Minibinder variants against ribosomal protein L11 methyltransferase

Target, from the ribosomal protein L11 methyltransferase of Caldicellulosiruptor bescii: MRWYEISIKTTEEAEDAISNILYELGANGVVIEDNEIVTRPNLWDYIDENQFTKKDYARVCAYFPESSNILELTHTIEERLKETAKYIDIGEGKISVSEVNEKDWAEEWKKYYKPVEIGNIVIVPSWEDYKAEGNKTIVKLDPGMAFGTGTHESTILCLEAIQKYVKPGMDVLDVGTGSGILAIAAKKFLARRVLAVDIDEVAVKVAEENARLNGVEIEIKKNDLVEGIEEKFDVVVANIVADIIMRLSRDVKKVLKDDRIFISSGIIEDRLEDVLKSFEKNSLEIVEVKKLGTWCLVVSKKTV

Starting minibinder, 74 residues: LPPGLRLIYRMRIIMDVPYPDGSGTYRVTYEIVYDEETPFSERLGQLLRIMEDLNKKGDPEVASFYFNYILDRL

The two are predicted to dock like this:
């Protein structure tokens, strides 16, 4: 399918107003590009950043189907920009129109997806002929847009924690397994039994395919968190979201062996304090907290 | 730019996403941030994380559309 890209060169001040114009004309979304001049930490004392303004340069883009009346859209945008300019600085206000073609992003993605090293783990797509150096553990992952690529900060944090806390012979539960990457990693670190669960049947099928690709034996099934699980594990790992982590924290002790580890991530930094308070309330002792970008991981321990 | 300063690029992706019950849409915002020292693989990693989240909340077809056009701008 072919699309028109309408691009408007403007100021940071006008971004929201121009975005609203594009939405009112039928855009389903916008892309805003701008920039900022900041100080480097080591040189702050010698430079007053207020002497350097942000470039008065922003770009607001929207996409319209090729069936759109592009001449009428452009003319309407020009009129709306003229009205907006009475009240705020719109800068250049230059409208650019270009035709863009939808590409098969699945093929474009393969061009850019590279093996990722995370400690002793290397995540490798199935189409790469990768030779491991030294003692690296290879995890093959057929990436899909829906279930992660191994590059997200919360996934990196979980993989690092699995390398640290999962020992040969341990039993591991992966809650919200998605692609199965954490369960597969645990098995590659010689976990004895790995159970992976997800509420989404599509995730279960994807994780089964990825487990098969790696030649590992993992039990994968549809389940709502830990409901109905009678077994106990040495390690429970969950890379989901803060609200669901807090819900899980009420029940996770039921599936943990005594003095054993709960690894939790998918926690945005702004929600970390809420999660820590919830863990304290549910008698989970905090072992460590790690951060990467705006994402957090919490390792906790079941206390009696 | 003087050696004490750096230029930070910011790309915001703002999209309408349907409610699961079909009752309407809500708006989500994502951000990619990088500078001249940020390797392309890291910029791409930010886009991929956004697309993962968007696929969980929205329409995979819409997510695929924005991926193609934004990728060419990174």
């Amino acid at each position: 399918m072919r699309w028109y890209e309408i691009s408007i060169k403007t100021t940071e001040e006008a971004e929201d107003a121009i975005s609203n114009i594009l939405y009112e004309l039928g855009a389903n979304g916008v892309v805003i590009e701008d920039n900022e001049i900041v100080t480097r930490p080591n040189l702050w004392d010698y430079i007053d950043e207020n002497q350097f303004t942000k470039k008065d340069y922003a770009r607001v883009c929207a996409y319209f189907p090729e069936s759109s009346n592009i001449l009428e859209l452009t003319h309407t945008i020009e009129e709306r920009l003229k009205e907006t300019a009475k009240y705020i600085d719109i800068g250049e206000g230059k409208i650019s129109v270009s035709e863009v073609n939808e590409k098969d992003w699945a093929e474009e993605w393969k061009k850019y997806y590279k093996p990722v090293e995370i400690g002793n783990i290397v995540i490798v797509p199935s189409w790469e002929d990768y030779k491991a150096e030294g003692n690296k553990t290879i995890v093959k992952l057929d990436p899909g847009m829906a279930f992660g690529t191994g590059t997200h900060e919360s996934t990196i944090l979980c993989l690092e924690a699995i390398q640290k806390y999962v020992k040969p012979g341990m039993d591991v539960l992966d809650v919200g397994t998605g692609s199965g990457i954490l369960a597969i990693a645990a098995k590659k670190f010689l976990a004895r039994r790995v159970l992976a669960v997800d509420i989404d049947e599509v995730a279960v099928k994807v994780a089964e395919e990825n487990a098969r690709l790696n030649g590992v034996e993992i039990e994968i099934k549809k389940n709502d968190l830990v409901e109905g699980i009678e077994e106990k594990f040495d390690v429970v790992v969950a890379n989901i979201v803060a609200d669901i982590i807090m819900r899980l924290s009420r029940d996770v002790k039921k599936v943990l062996k005594d003095d054993r580890i709960f690894i939790s991530s998918g926690i945005i930094e702004d929600r970390l304090e809420d999660v820590l308070k919830s863990f304290e309330k549910n008698s989970l002792e905090i072992v460590e907290v790690k951060k990467l970008g705006t994402w957090c991981l919490v390792v906790s321990k079941k206390t009696v | 730019l003087p050696p004490g300063l750096r230029l930070i690029y910011r790309m915001r992706i703002i999209m309408d996403v349907p409610y699961p019950d079909g009752s309407g849409t809500y708006r989500v915002t994502y951000e990619i941030v990088y500078d001249e020292e940020t390797p392309f693989s890291e910029r791409l990693g930010q886009l991929l994380r956004i697309m993962e989240d968007l696929n969980k909340k929205g329409d995979p077809e819409v997510a695929s559309f924005y991926f193609n056009y934004i990728l060419d701008r990174l």

The site centred on target residues N28 to R40, which paired backbone to backbone with the binder's first strand. The binder's second helix lay against target V31, Y63, W105 and W109, and its first helix reached target Y112 and the stretch from M145 to E153. Nothing here was measured: every structure and outcome was computed. Each variant was built on the working design, the best one up to that point.

The first variant, binder E36->Y, had far lower predicted affinity than the starting design. E36 sat in a loop with no stable contact to the target, and the tyrosine variant could not be placed reliably, so the contacts did not explain the loss.

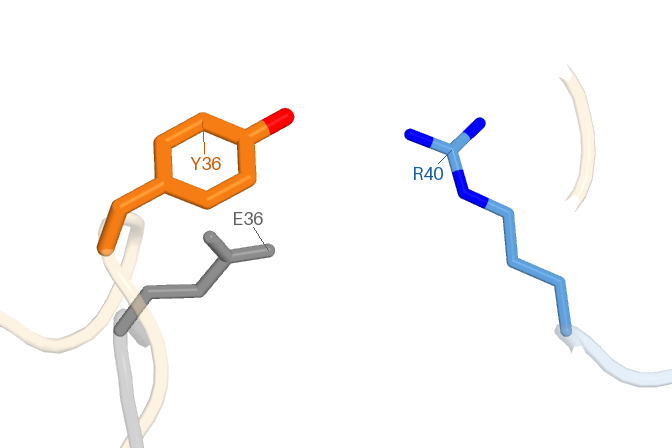
Binder E36->Y near target R40, with the old side chain in gray, the new one in orange and the target in blue. These views use one predicted model apiece and draw its polar contacts as dashes; the text follows the consensus of the predictions, so the two can differ.

Next came E36->F, which also hurt predicted binding badly and left the binder's placement uncertain. Aromatic rings appeared to suit this loop position poorly, for reasons that remained unclear. The glutamate stayed.

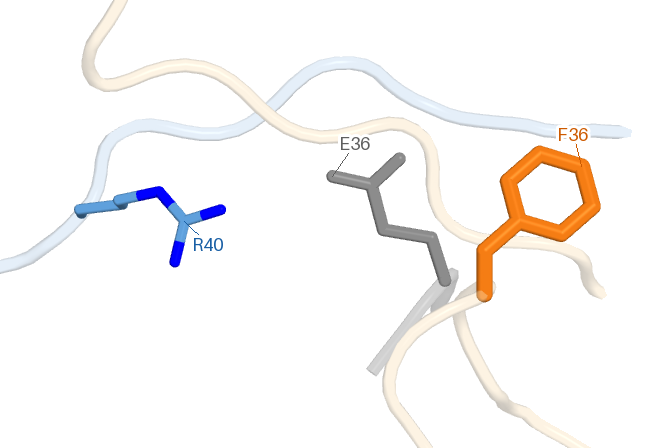
Binder E36->F laid onto the earlier design's pose, with target R40.

The complex with binder R12->L was likely tighter than with the starting design. In the first strand, R12 had formed a salt bridge with target E15. Leucine gave that up but kept the backbone hydrogen bond and packing with target I32, while binder R10 switched from target E12 to E15. A nonpolar side chain plausibly suited I32 better, with the neighbouring arginine covering the charge. This variant became the working design.

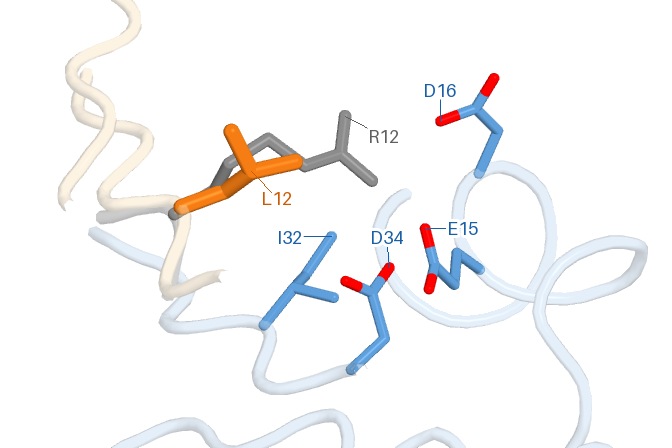
Binder R12->L with target E15, D16, I32 and D34.

L7->D probably left the binder holding the target far less tightly. L7, also in the first strand, had rested against target N35, and with aspartate no dependable model of the complex emerged. Aspartate is charged and a poor strand former, so it may have disturbed the pairing. It was dropped.

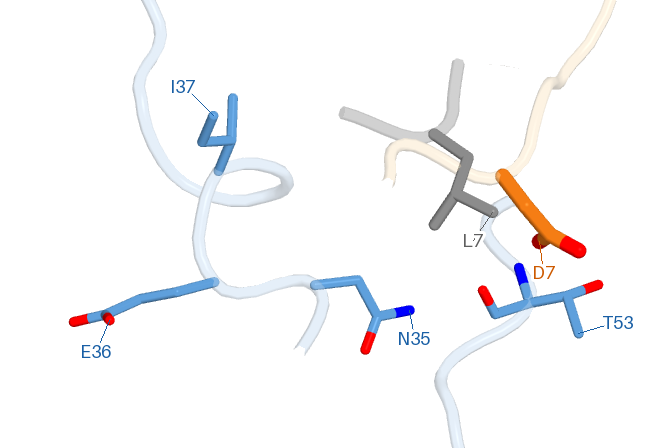
Binder L7->D with target N35, E36, I37 and T53.

As for G4->I, the binder was predicted to bind more loosely. The loop glycine had made a backbone hydrogen bond with target R40, whereas isoleucine only grazed target V38, T39 and L43. Binder P2 also came away from target F52. The loop may have needed glycine's small size or flexibility, and G4 was kept.

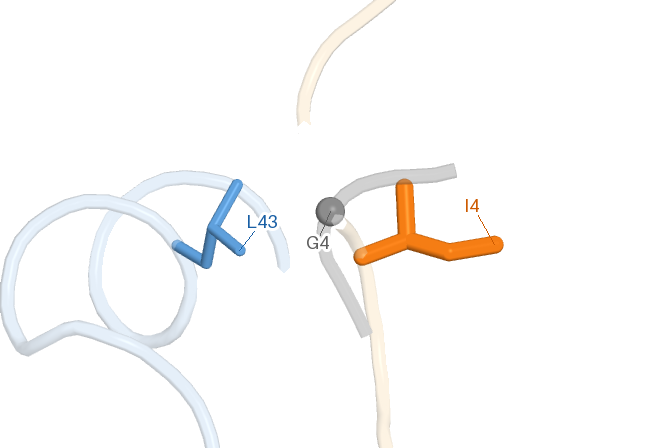
Binder G4->I with target L43, the old binder laid onto the new pose.

With binder L5->E and F67->Y together, predicted affinity fell below that of the working design. In the first strand, L5 had touched target I37, T39 and I47, while glutamate reached only I37. In the second helix, tyrosine kept F67's contact with target W109 but lost M145. Both mutations added polarity against largely nonpolar surfaces, so either could have been responsible. Neither was retained.

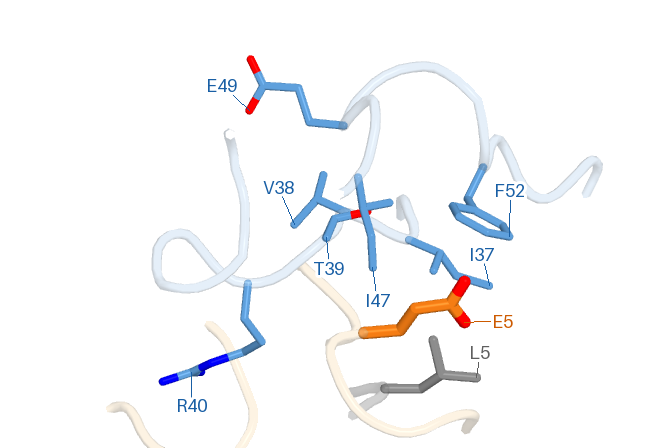
Binder L5->E with target I37, V38, T39, R40, I47, E49 and F52.

The next pair, binder I8->H and Y69->W, hurt predicted binding. Histidine preserved the first strand's backbone bond to target E36 and its contact with V38. In the second helix, Y69 had leaned on target Y63; tryptophan added a hydrogen bond to it and reached V31 and C61. Elsewhere, binder N55 lost its bond to target M145, and binder R6 came close to the like-charged target R40. The contacts gave no clear cause, and both mutations were set aside.

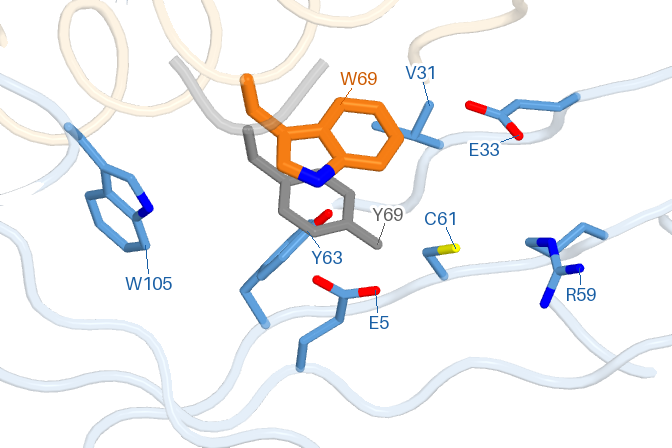
Binder Y69->W with target residues including V31, E33, C61 and Y63.

The complex bearing binder M11->I was likely about as tight as before. In the first strand, methionine had lain against target V31 and E33, which the shorter isoleucine merely brushed, while binder I14 regained contact with target V30. The methionine's packing seemed dispensable, but the working design did not change.

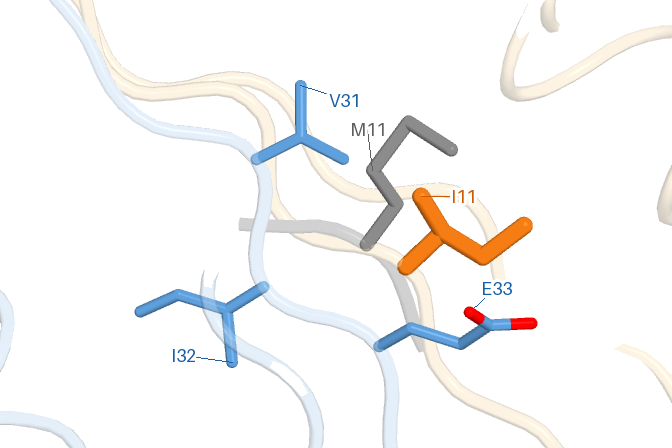
Binder M11->I with target V31, I32 and E33.

L7->F probably left the binder attached about as tightly. Phenylalanine kept the contact with target N35 and extended to I37, and binder Y9 also met N35. Set beside the aspartate result, this suggested that the position preferred a hydrophobic strand former, with little to gain from extra size. L7 stayed.

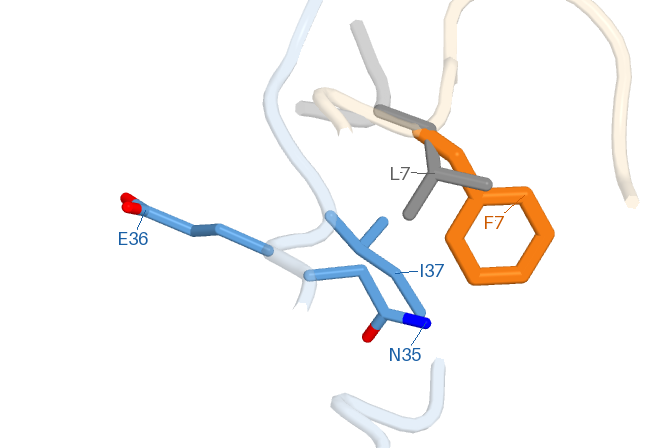
Binder L7->F with target N35, E36 and I37.

When M11->I was combined with D72->R, the binder was predicted to bind more tightly. I11 again made only glancing contact. In the second helix, D72 had scarcely reached target W105, whereas arginine lay against it, although binder R73 lost a salt bridge to target E5. Since M11->I alone had been neutral, the gain pointed to R72, alone or together with I11, perhaps because a long cationic side chain suits an aromatic ring. Both mutations entered the working design.

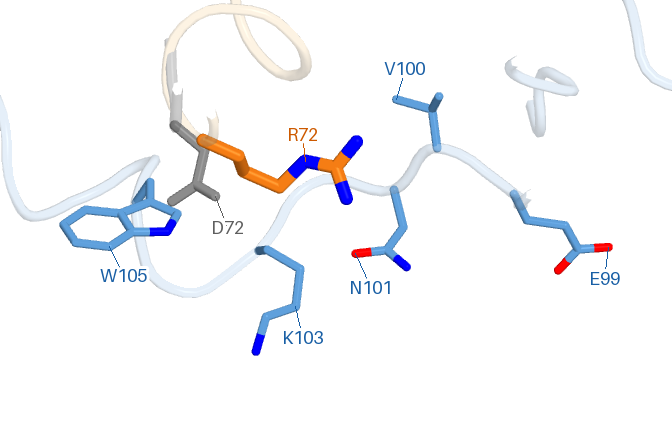
Binder D72->R with target E99, V100, N101, K103 and W105.

With binder F65->P, predicted affinity improved on the new working design. Phenylalanine had contacted target W3, and proline met both W3 and Y63. In the first helix, binder R49 gained a salt bridge to target E153, and binder E52 a contact with target G148. Proline packs well against aromatic rings and is often tolerated early in a helix, as here in the second, which may explain the result. It was carried forward.

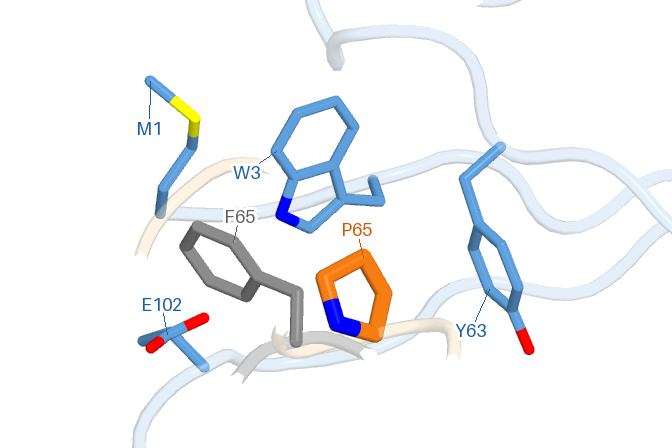
Binder F65->P with target M1, W3, Y63 and E102.

Binder E36->I with N55->D made little difference to predicted binding. Like glutamate, I36 had no lasting target contact, which suggested that lost charge alone had not caused the earlier aromatic results. In the first helix, position 55 traded a hydrogen bond to the backbone of target M145 for one to that of F147, against which it also packed. The pair was not adopted.

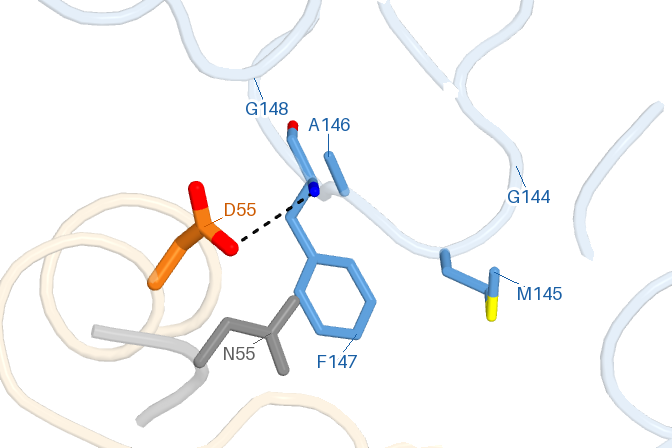
Binder N55->D with target G144, M145, A146, F147 and G148.

The complex with binder R10->K and R72->K was likely about as tight as with the working design. K10 kept the backbone bond to target D34 but replaced salt bridges to target E15 and D34 with one to target E36. R72 had by now paired with target E5, while K72 found no regular partner. Both positions stayed positive, which may have mattered more than the particular pairings. The arginines remained.

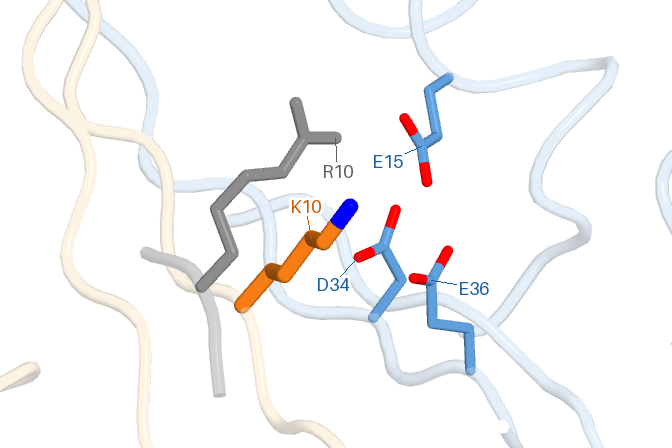
Binder R10->K with target E15, D34 and E36.

Y66->Q probably loosened the binder's hold. From the second helix, tyrosine had hydrogen bonded to the backbone of target G29 and Y63 and nestled among G29, V30, V31, A62 and Y63. Glutamine lost both bonds and touched only V31 and Y63. This spot appeared to need the broad ring and its hydroxyl, so Y66 was kept.

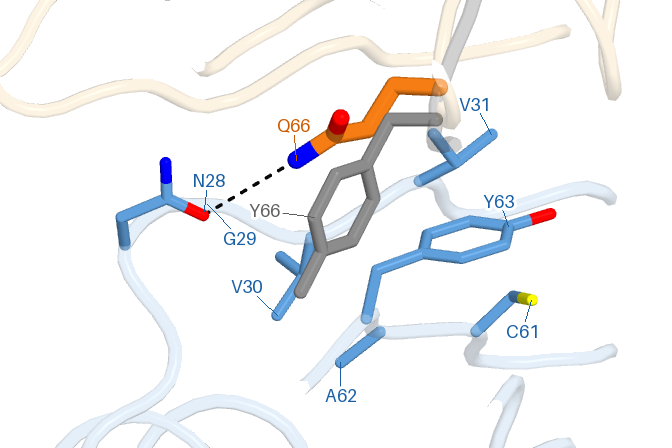
Binder Y66->Q with target N28, G29, V30, V31, C61, A62 and Y63.

The best design overall carried M11->I, R12->L, F65->P and D72->R. Its interface was modelled with confidence, and it was predicted to bind far better than the start.

Final sequence: LPPGLRLIYRILIIMDVPYPDGSGTYRVTYEIVYDEETPFSERLGQLLRIMEDLNKKGDPEVASPYFNYILRRL

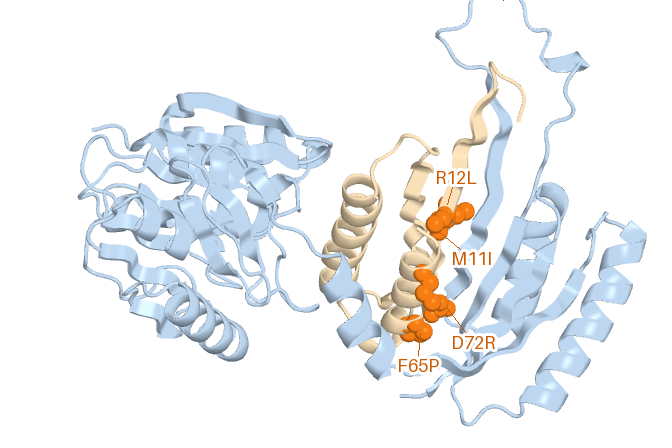
The final complex, with the target in pale blue, the binder in pale orange and the side chains that differ from the start as orange spheres.

Overall, the predictions favored a binder whose backbone paired with target N28 to R40 through its even positions from 4 to 16. Along that stretch they favored glycine at binder position 4, leucine or phenylalanine at 7, and leucine at 12 against target I32. Leucine at binder position 5 covered a largely nonpolar patch, position 10 accepted arginine or lysine facing target acids, and position 11 accepted methionine or isoleucine. On the second helix they favored proline at 65 against target W3 and Y63, tyrosine at 66 reaching the target backbone, and probably a positive residue at 72.

The predictions argued against binder aspartate at 7, tyrosine or phenylalanine at 36, isoleucine at 4 and glutamine at 66. They also disfavored L5->E with F67->Y, and I8->H with Y69->W, though these were tested only as pairs.